# Mutational analysis of a nanobody against thioredoxin

The target was a thioredoxin from Bacilli, a small protein that reduces disulfide bonds in other proteins. The site addressed by the nanobody comprised surface loops and a short helical stretch.

Target sequence: MVKEITDATFEQETSEGLVLTDFWATWCGPCRMVAPVLEEIQEERGEALKIVKMDVDENPETPGSFGVMSIPTLLIKKDGEVVETIIGYRPKEELDEVINKYV

Starting nanobody sequence: QVQLVESGGGLVQAGGSLRLSCAASGRTDSIRFMGWFRRAPGKEREFVATILWSDGITFYTDSVKGRFTISRDHAKNTVSLQMNSLRPEDTAVYYCAAQERFLGYKYVGNYDYWGQGTRVTVSA

The predicted pose of the binder on its target:
């Protein structure tokens, strides 16, 4: 289950391990398309990958601090360091290829 | 580049109505949101209403819901704000704004283009 996080909890939730953050909004069609793909990946990867999501309408500070210009954007951090930024919808196969670089 | 030109401001008594209009010109195919912010004297700009340009979905700040209606003319790249049941607290300079980004709709920092503003004064 992909956990919802906020500007207040982002650092705590993403500072350790391999963490993928999904920046999204309810009005964003492509965001709704990527959501079930991320739920599937989270289930398959278990403890090897933590997937979280952040609503950009309620949380403006974090997207701004990482220079996010459009959603969906997927931000991958490893041990607190940004290692990938994926812009736009991508099918599961492409996401798995990127994730596999860091596992 | 996008240019925004507002019109329709003025002085009105409480309970009255005004209609603001904003026309976009230039590279308008890049617009993702187009709408209105306002600034009351001594305050920062606050979100009023906006439209997601592709779908026509509208968004409003809570204090104007039921009183203000935003609409668009997609062919003319024009957005309008019908303001009914005006109150003295609606007194502000109203700014048309457009976002090329695809981000949160209510934050000033996400909007790339701004009009010069049109003054709305609502007297008691």
């Amino acid at each position: 289950m992909v956990k919802e996080i906020t500007d207040a909890t982002f650092e705590q939730e993403t500072s350790e391990g391999l963490v993928l953050t999904d920046f999204w909004a309810t009005w964003c069609g492509p965001c709704r398309m990527v959501a079930p793909v991320l739920e599937e990946i989270q289930e398959e990867r278990g403890e090897a990958l933590k997937i979280v999501k952040m609503d950009v309408d309620e949380n403006p500070e974090t997207p701004g601090s990482f220079g996010v210009m459009s959603i969906p954007t997927l931000l991958i951090k490893k041990d607190g360091e940004v290692v990938e930024t994926i812009i736009g919808y991508r099918p599961k196969e492409e996401l798995d290829e990127v994730i596999n670089k860091y596992v | 580049q996008v240019q925004l030109v507002e019109s329709g401001g003025g002085l009105v008594q409480a309970g009255g109505s005004l209609r603001l209009s904003c026309a976009a010109s230039g590279r308008t195919d890049s617009i993702r949101f187009m709408g209105w912010f306002r600034r009351a004297p001594g305050k920062e700009r606050e979100f009023v209403a906006t439209i997601l340009w592709s779908d026509g979905i509208t968004f409003y700040t809570d204090s104007v819901k039921g009183r203000f209606t935003i609409s668009r003319d997609h062919a003319k790249n024009t957005v309008s704000l019908q303001m009914n049941s005006l109150r003295p607290e609606d007194t502000a300079v109203y700014y048309c704004a457009a976002q090329e980004r695809f981000l949160g709709y209510k934050y000033v920092g996400n909007y790339d283009y701004w009009g010069q503003g049109t003054r709305v004064t609502v007297s008691a």

All structures were predicted, and every statement about binding rests on computed assessments of their interfaces rather than on measurement. Residues are numbered sequentially along each chain, not by an antibody scheme.

In the starting model, the nanobody's F33 (CDR1) and F59 (CDR2) rested against target W27. CDR3 supplied the remaining contacts, reaching target W27, D57, E58, P60 and V68 to I71. Each design was built from and compared with the best so far, termed the reference. Mutations always refer to the nanobody.

## L103→Y

In CDR3, L103 lay against target V68, M69 and S70. Its replacement by tyrosine was predicted to destabilize the complex strongly. The new side chain reached target V56 and P63 and hydrogen-bonded to the V68 backbone, but F102 and Y105 lost backbone hydrogen bonds to target I71 and D57, respectively. The larger ring probably displaced the surrounding loop.

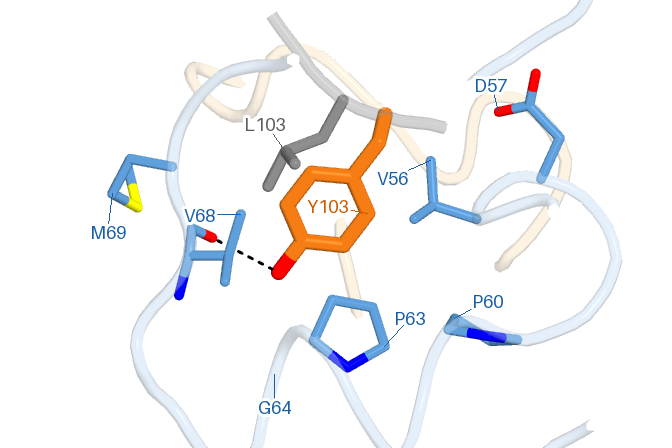
L103→Y is shown near target V56, P63, V68 and M69, with the old side chain gray, the new one orange and target residues blue. Dashes in these pictures mark polar contacts in a single prediction; only those that persist from model to model count as bonds in the text.

## L52→G, F59→Y and G104→Y

Of the CDR2 residues, F59 contacted target W27 and L52 only grazed it, while G104 in CDR3 lightly brushed target W27, V56 and D57. Predicted binding was greatly reduced, and the nanobody could not be placed reliably. Tyrosine may have crowded the space at position 104, although the three effects could not be separated.

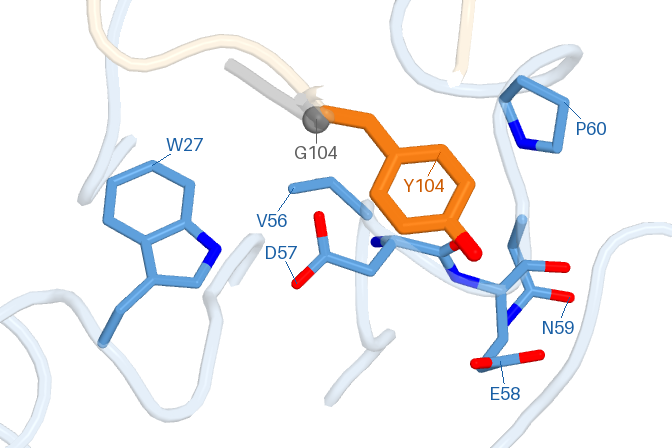
G104→Y is overlaid on the reference pose beside target W27, V56 and D57.

## R32→E, F102→E and G109→K

R32 (CDR1) and G109 (CDR3) had no persistent contacts. F102 touched target W27, S70 and I71 and formed backbone hydrogen bonds with M69 and I71. The modelled interface deteriorated. E102 retained much of the old arrangement, and K109 formed a salt bridge with target E61. However, L103 lost target M69 and S70, and Y105 lost its hydrogen bond to target D57, losses that may have outweighed the gain.

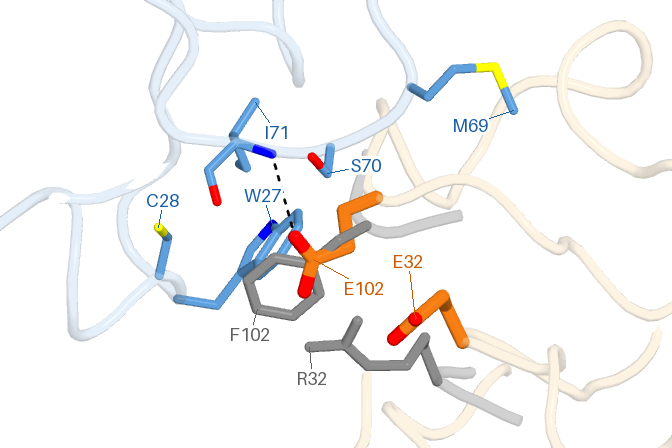
F102→E and R32→E are shown with target W27, M69, S70 and I71.

## R101→S, F102→E and G109→K

The same two CDR3 mutations were next combined with serine in place of R101, which lay against target M69. Predicted affinity was higher than for the starting nanobody, and this design became the reference. S101 kept its contact, E102 hydrogen-bonded to the target I71 backbone, and K109 paired with target E61. L103 shifted toward target V56 and P63, and L52 settled against target W27. The contrast with the preceding design suggested that shortening residue 101, retaining R32, or both made the difference.

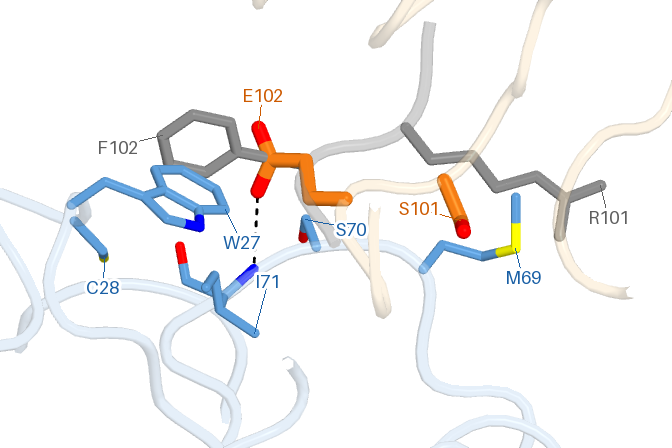
F102→E and R101→S appear beside target W27, M69, S70 and I71.

## F59→T

Threonine replaced the CDR2 ring that leaned on target W27. The predicted effect was strongly negative. T59 made no lasting contact, and renewed contact between Y105 and target W27 did not compensate. Threonine was probably too short to cover the indole.

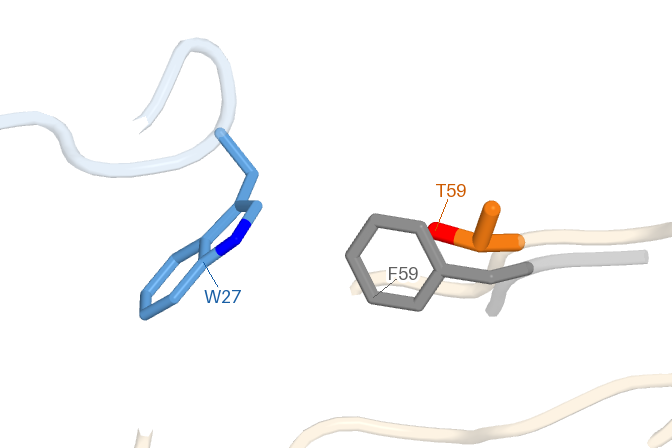
F59→T is shown next to target W27.

## E102→W

E102 touched target W27, S70 and I71 and hydrogen-bonded to the backbone of M69 and I71. With tryptophan here, predicted affinity was far lower. No dependable binding geometry emerged, plausibly because an indole is much bulkier and cannot accept hydrogen bonds as a carboxylate does.

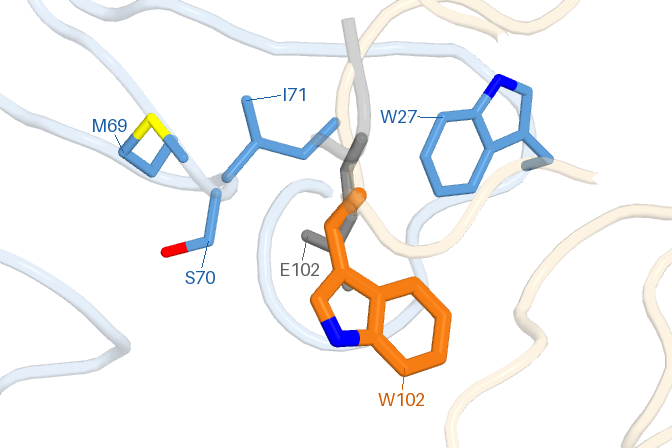
E102→W is drawn with target W27, M69, S70 and I71.

## L52→D, E100→Q, Y105→V and K106→S

L52 contacted target W27, E100 skimmed target M69, Y105 lay against target D57, and K106 formed a salt bridge with target E58. Together, these mutations were predicted to destabilize the complex severely. The nanobody's position became uncertain. Placing a charge beside the tryptophan and removing a salt bridge were both plausible causes.

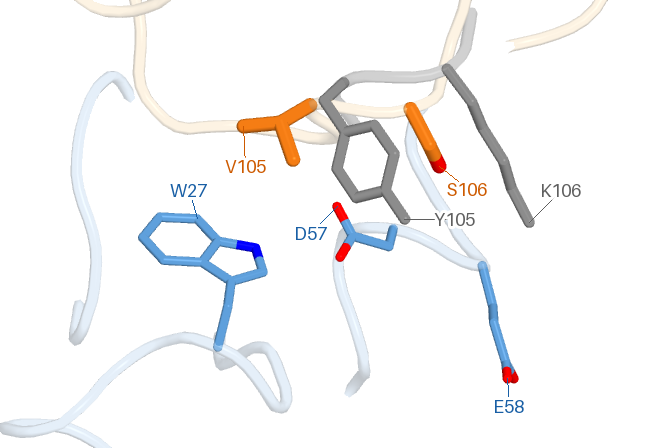
Y105→V and K106→S are shown with target W27, D57 and E58.

## L52→F, E102→A, G104→N and Y107→K

L52 and E102 both touched target W27, and E102 also bonded to the target M69 and I71 backbone. G104 shared a backbone hydrogen bond with target V56, while Y107 engaged target D57 and P60. Predicted binding was sharply reduced, with no convincing placement of the nanobody. Several CDR3 anchors may have been disturbed at once.

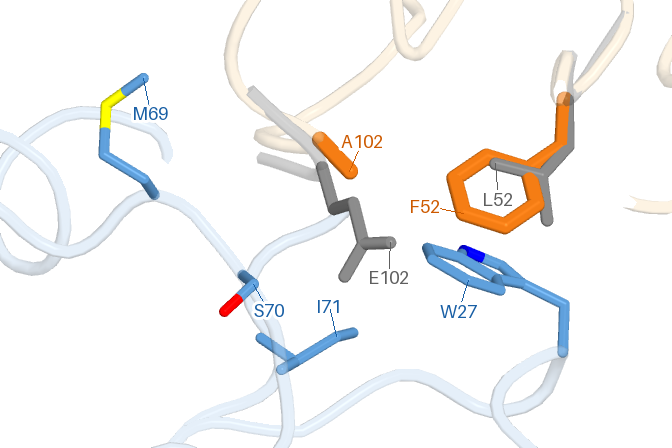
E102→A and L52→F are superimposed on the reference pose near target W27, M69, S70 and I71.

## N110→F

N110, late in CDR3, had no regular partner on the target. With phenylalanine in its place the modelled interface improved, and the mutation was carried forward. F110 rested on target P60, and K109 lay more closely against target E61, although Y107 lost its contacts with target D57 and K109 its hydrogen bond to target P60. Aromatic rings stack well against proline, which probably accounted for the net gain.

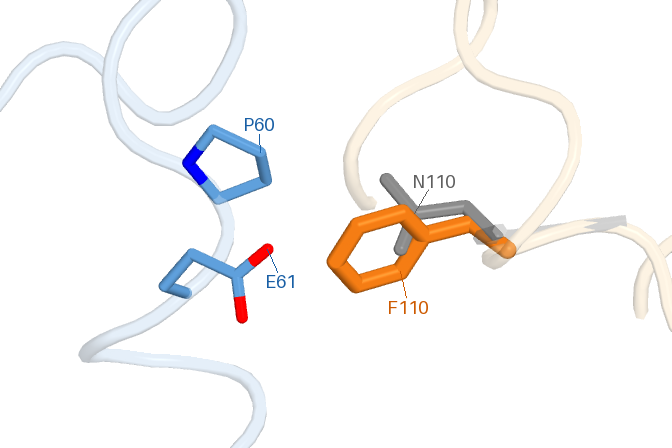
N110→F is shown beside target P60 and E61.

## K106→R

Arginine replaced the CDR3 lysine that paired with target E58. Predicted affinity was lower. R106 preserved the salt bridge and added a hydrogen bond to the target D57 backbone, so the contacts did not explain the decline.

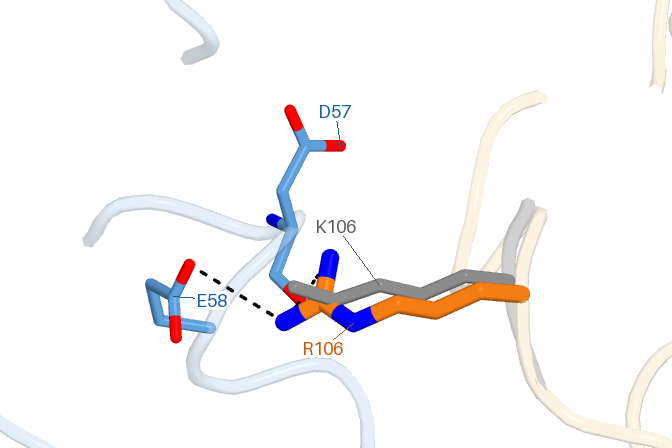
K106→R is drawn with target D57 and E58.

## D55→E, L103→I, K106→R and D112→N

Neither D55 (CDR2) nor D112 (CDR3) consistently touched the target. L103 sat against target V56, P63 and V68, and K106 paired with target E58. Predicted binding was improved, and all four mutations entered the reference. I103 added target P60 to its contacts, and R106 again bonded to the target D57 backbone. Because K106→R alone had been unfavorable, a closer fit of isoleucine to this hydrophobic patch was a reasonable explanation, though it was never tested separately.

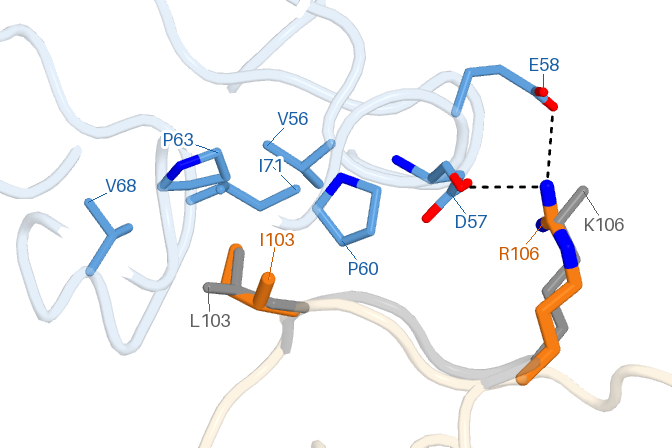
L103→I and K106→R are shown among target V56, D57, E58, P60, P63 and V68.

## Q99→I, E102→K, Y105→P and R106→K

Within CDR3, Q99 had no stable contact, E102 engaged target W27 and M69 to I71, Y105 touched target D57, and R106 bound target D57 and E58. The modelled interface deteriorated markedly. K102 lacked the hydrogen bond to target I71, P105 scarcely reached target D57, and K106 disengaged. Charge reversal at position 102 and the rigidity of proline may both have distorted the loop.

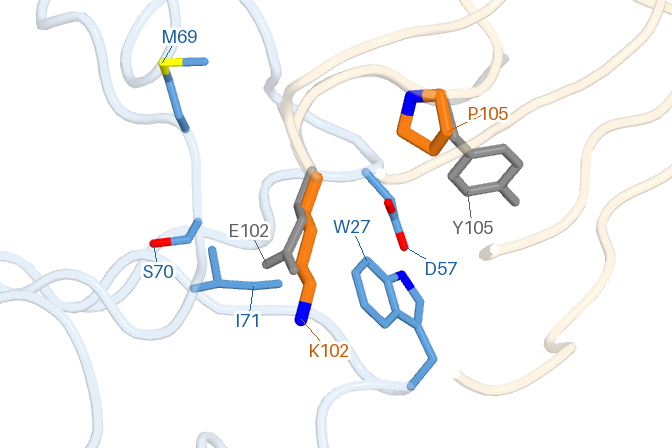
E102→K and Y105→P appear with target W27, D57, M69 and I71.

## S101→A, R106→K and K109→S

S101 contacted target M69, while R106 and K109 formed salt bridges with target E58 and E61, respectively. The predicted effect was large and negative, and the model gave no trustworthy binding mode. Serine cannot replace lysine in a salt bridge, which made K109→S a likely contributor.

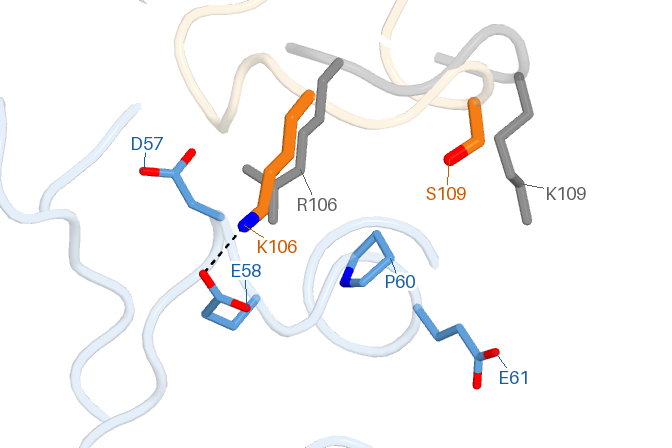
R106→K and K109→S are shown near target D57, E58, P60 and E61.

## S101→A, E102→F and K109→S

Here the mutations at S101 and K109, which faced target M69 and E61, accompanied a return to phenylalanine at position 102, beside target W27 and S70. Predicted affinity was much lower. A101 and F102 kept those contacts, but the hydrogen bond to target I71 and the salt bridge to target E61 disappeared, and I103 lost target P60. The polar interactions therefore appeared important in this background.

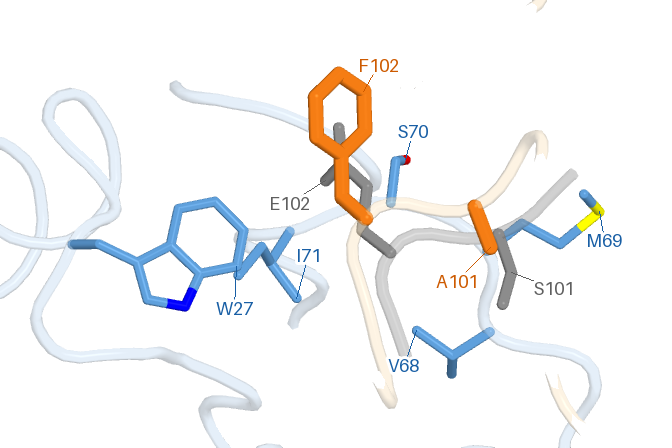
E102→F and S101→A are drawn beside target W27, M69, S70 and I71.

## F59→Y

This mutation, now made alone, added a hydroxyl to the CDR2 ring adjoining target W27. It was predicted to destabilize the complex substantially. Y59 still touched the tryptophan, so the contacts offered no explanation, although partial burial of the hydroxyl may have been costly.

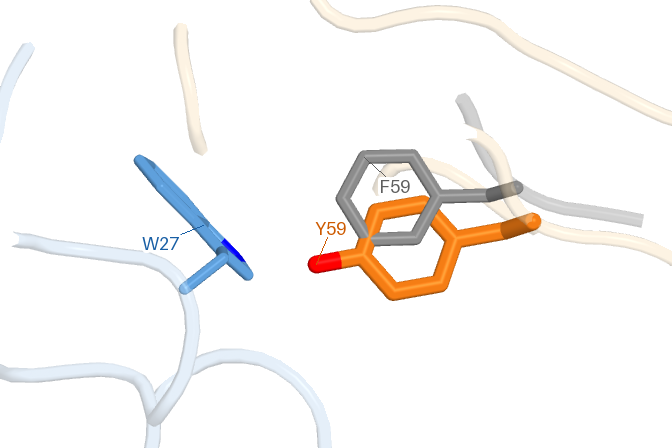
F59→Y is shown against target W27.

## E100→L

E100 in CDR3 made only glancing contact with target M69. Predicted binding was essentially unchanged by leucine, and the reference was retained. L100 was equally peripheral, suggesting that neither side chain contributed much.

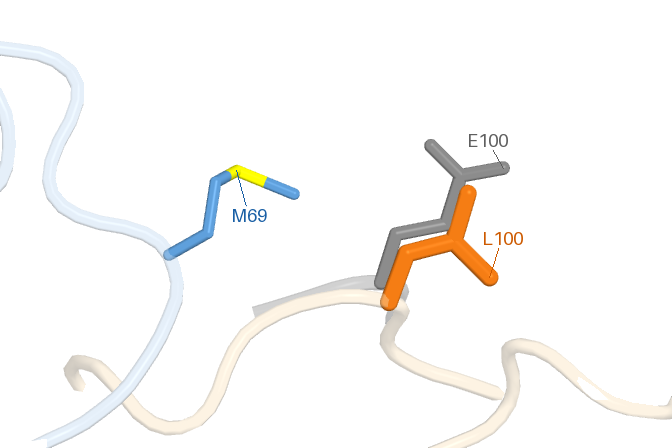
E100→L is shown near target M69.

## The final design and the preferences of the site

The best design carried D55→E, R101→S, F102→E, L103→I, K106→R, G109→K, N110→F and D112→N. Its predicted binding was greatly improved over the start, and its interface was modelled with confidence.

Final nanobody sequence: QVQLVESGGGLVQAGGSLRLSCAASGRTDSIRFMGWFRRAPGKEREFVATILWSEGITFYTDSVKGRFTISRDHAKNTVSLQMNSLRPEDTAVYYCAAQESEIGYRYVKFYNYWGQGTRVTVSA

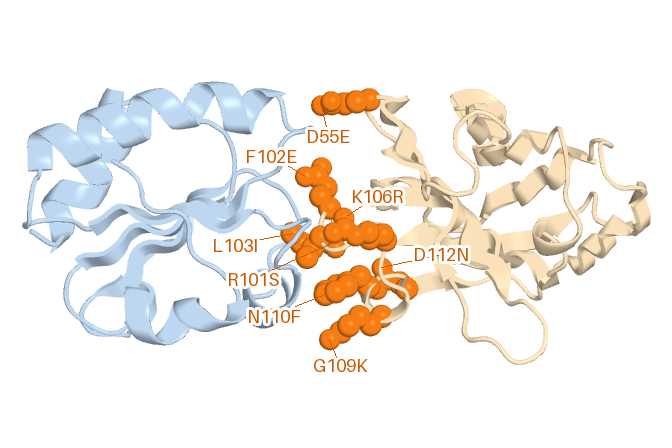
The final complex is shown with the target pale blue, the nanobody pale orange and the side chains that differ from the start as orange spheres.

The predictions favored hydrophobic cover for target W27, supplied by F33, L52 and F59. Along target M69 to I71, they favored a small serine at position 101 together with a hydrogen-bonding glutamate at 102. A branched aliphatic residue at 103 suited the patch formed by target V56, P60, P63 and V68. Y105 lay against target D57, while Y107 and F110 covered target P60, with N110→F the only gain isolated to a single mutation. Basic residues at 106 and 109 complemented target E58 and E61, although arginine at 106 was favored only in combination.

The predictions argued against threonine or tyrosine at 59, tryptophan at 102 and tyrosine at 103. They also disfavored every combination that replaced G104 or removed the positive charge at 106 or 109, though those effects were not isolated. Overall, the modelled site preferred closely sized nonpolar side chains at its tryptophan and prolines, a hydrogen-bond partner for its exposed backbone, and positive charges opposite its glutamates.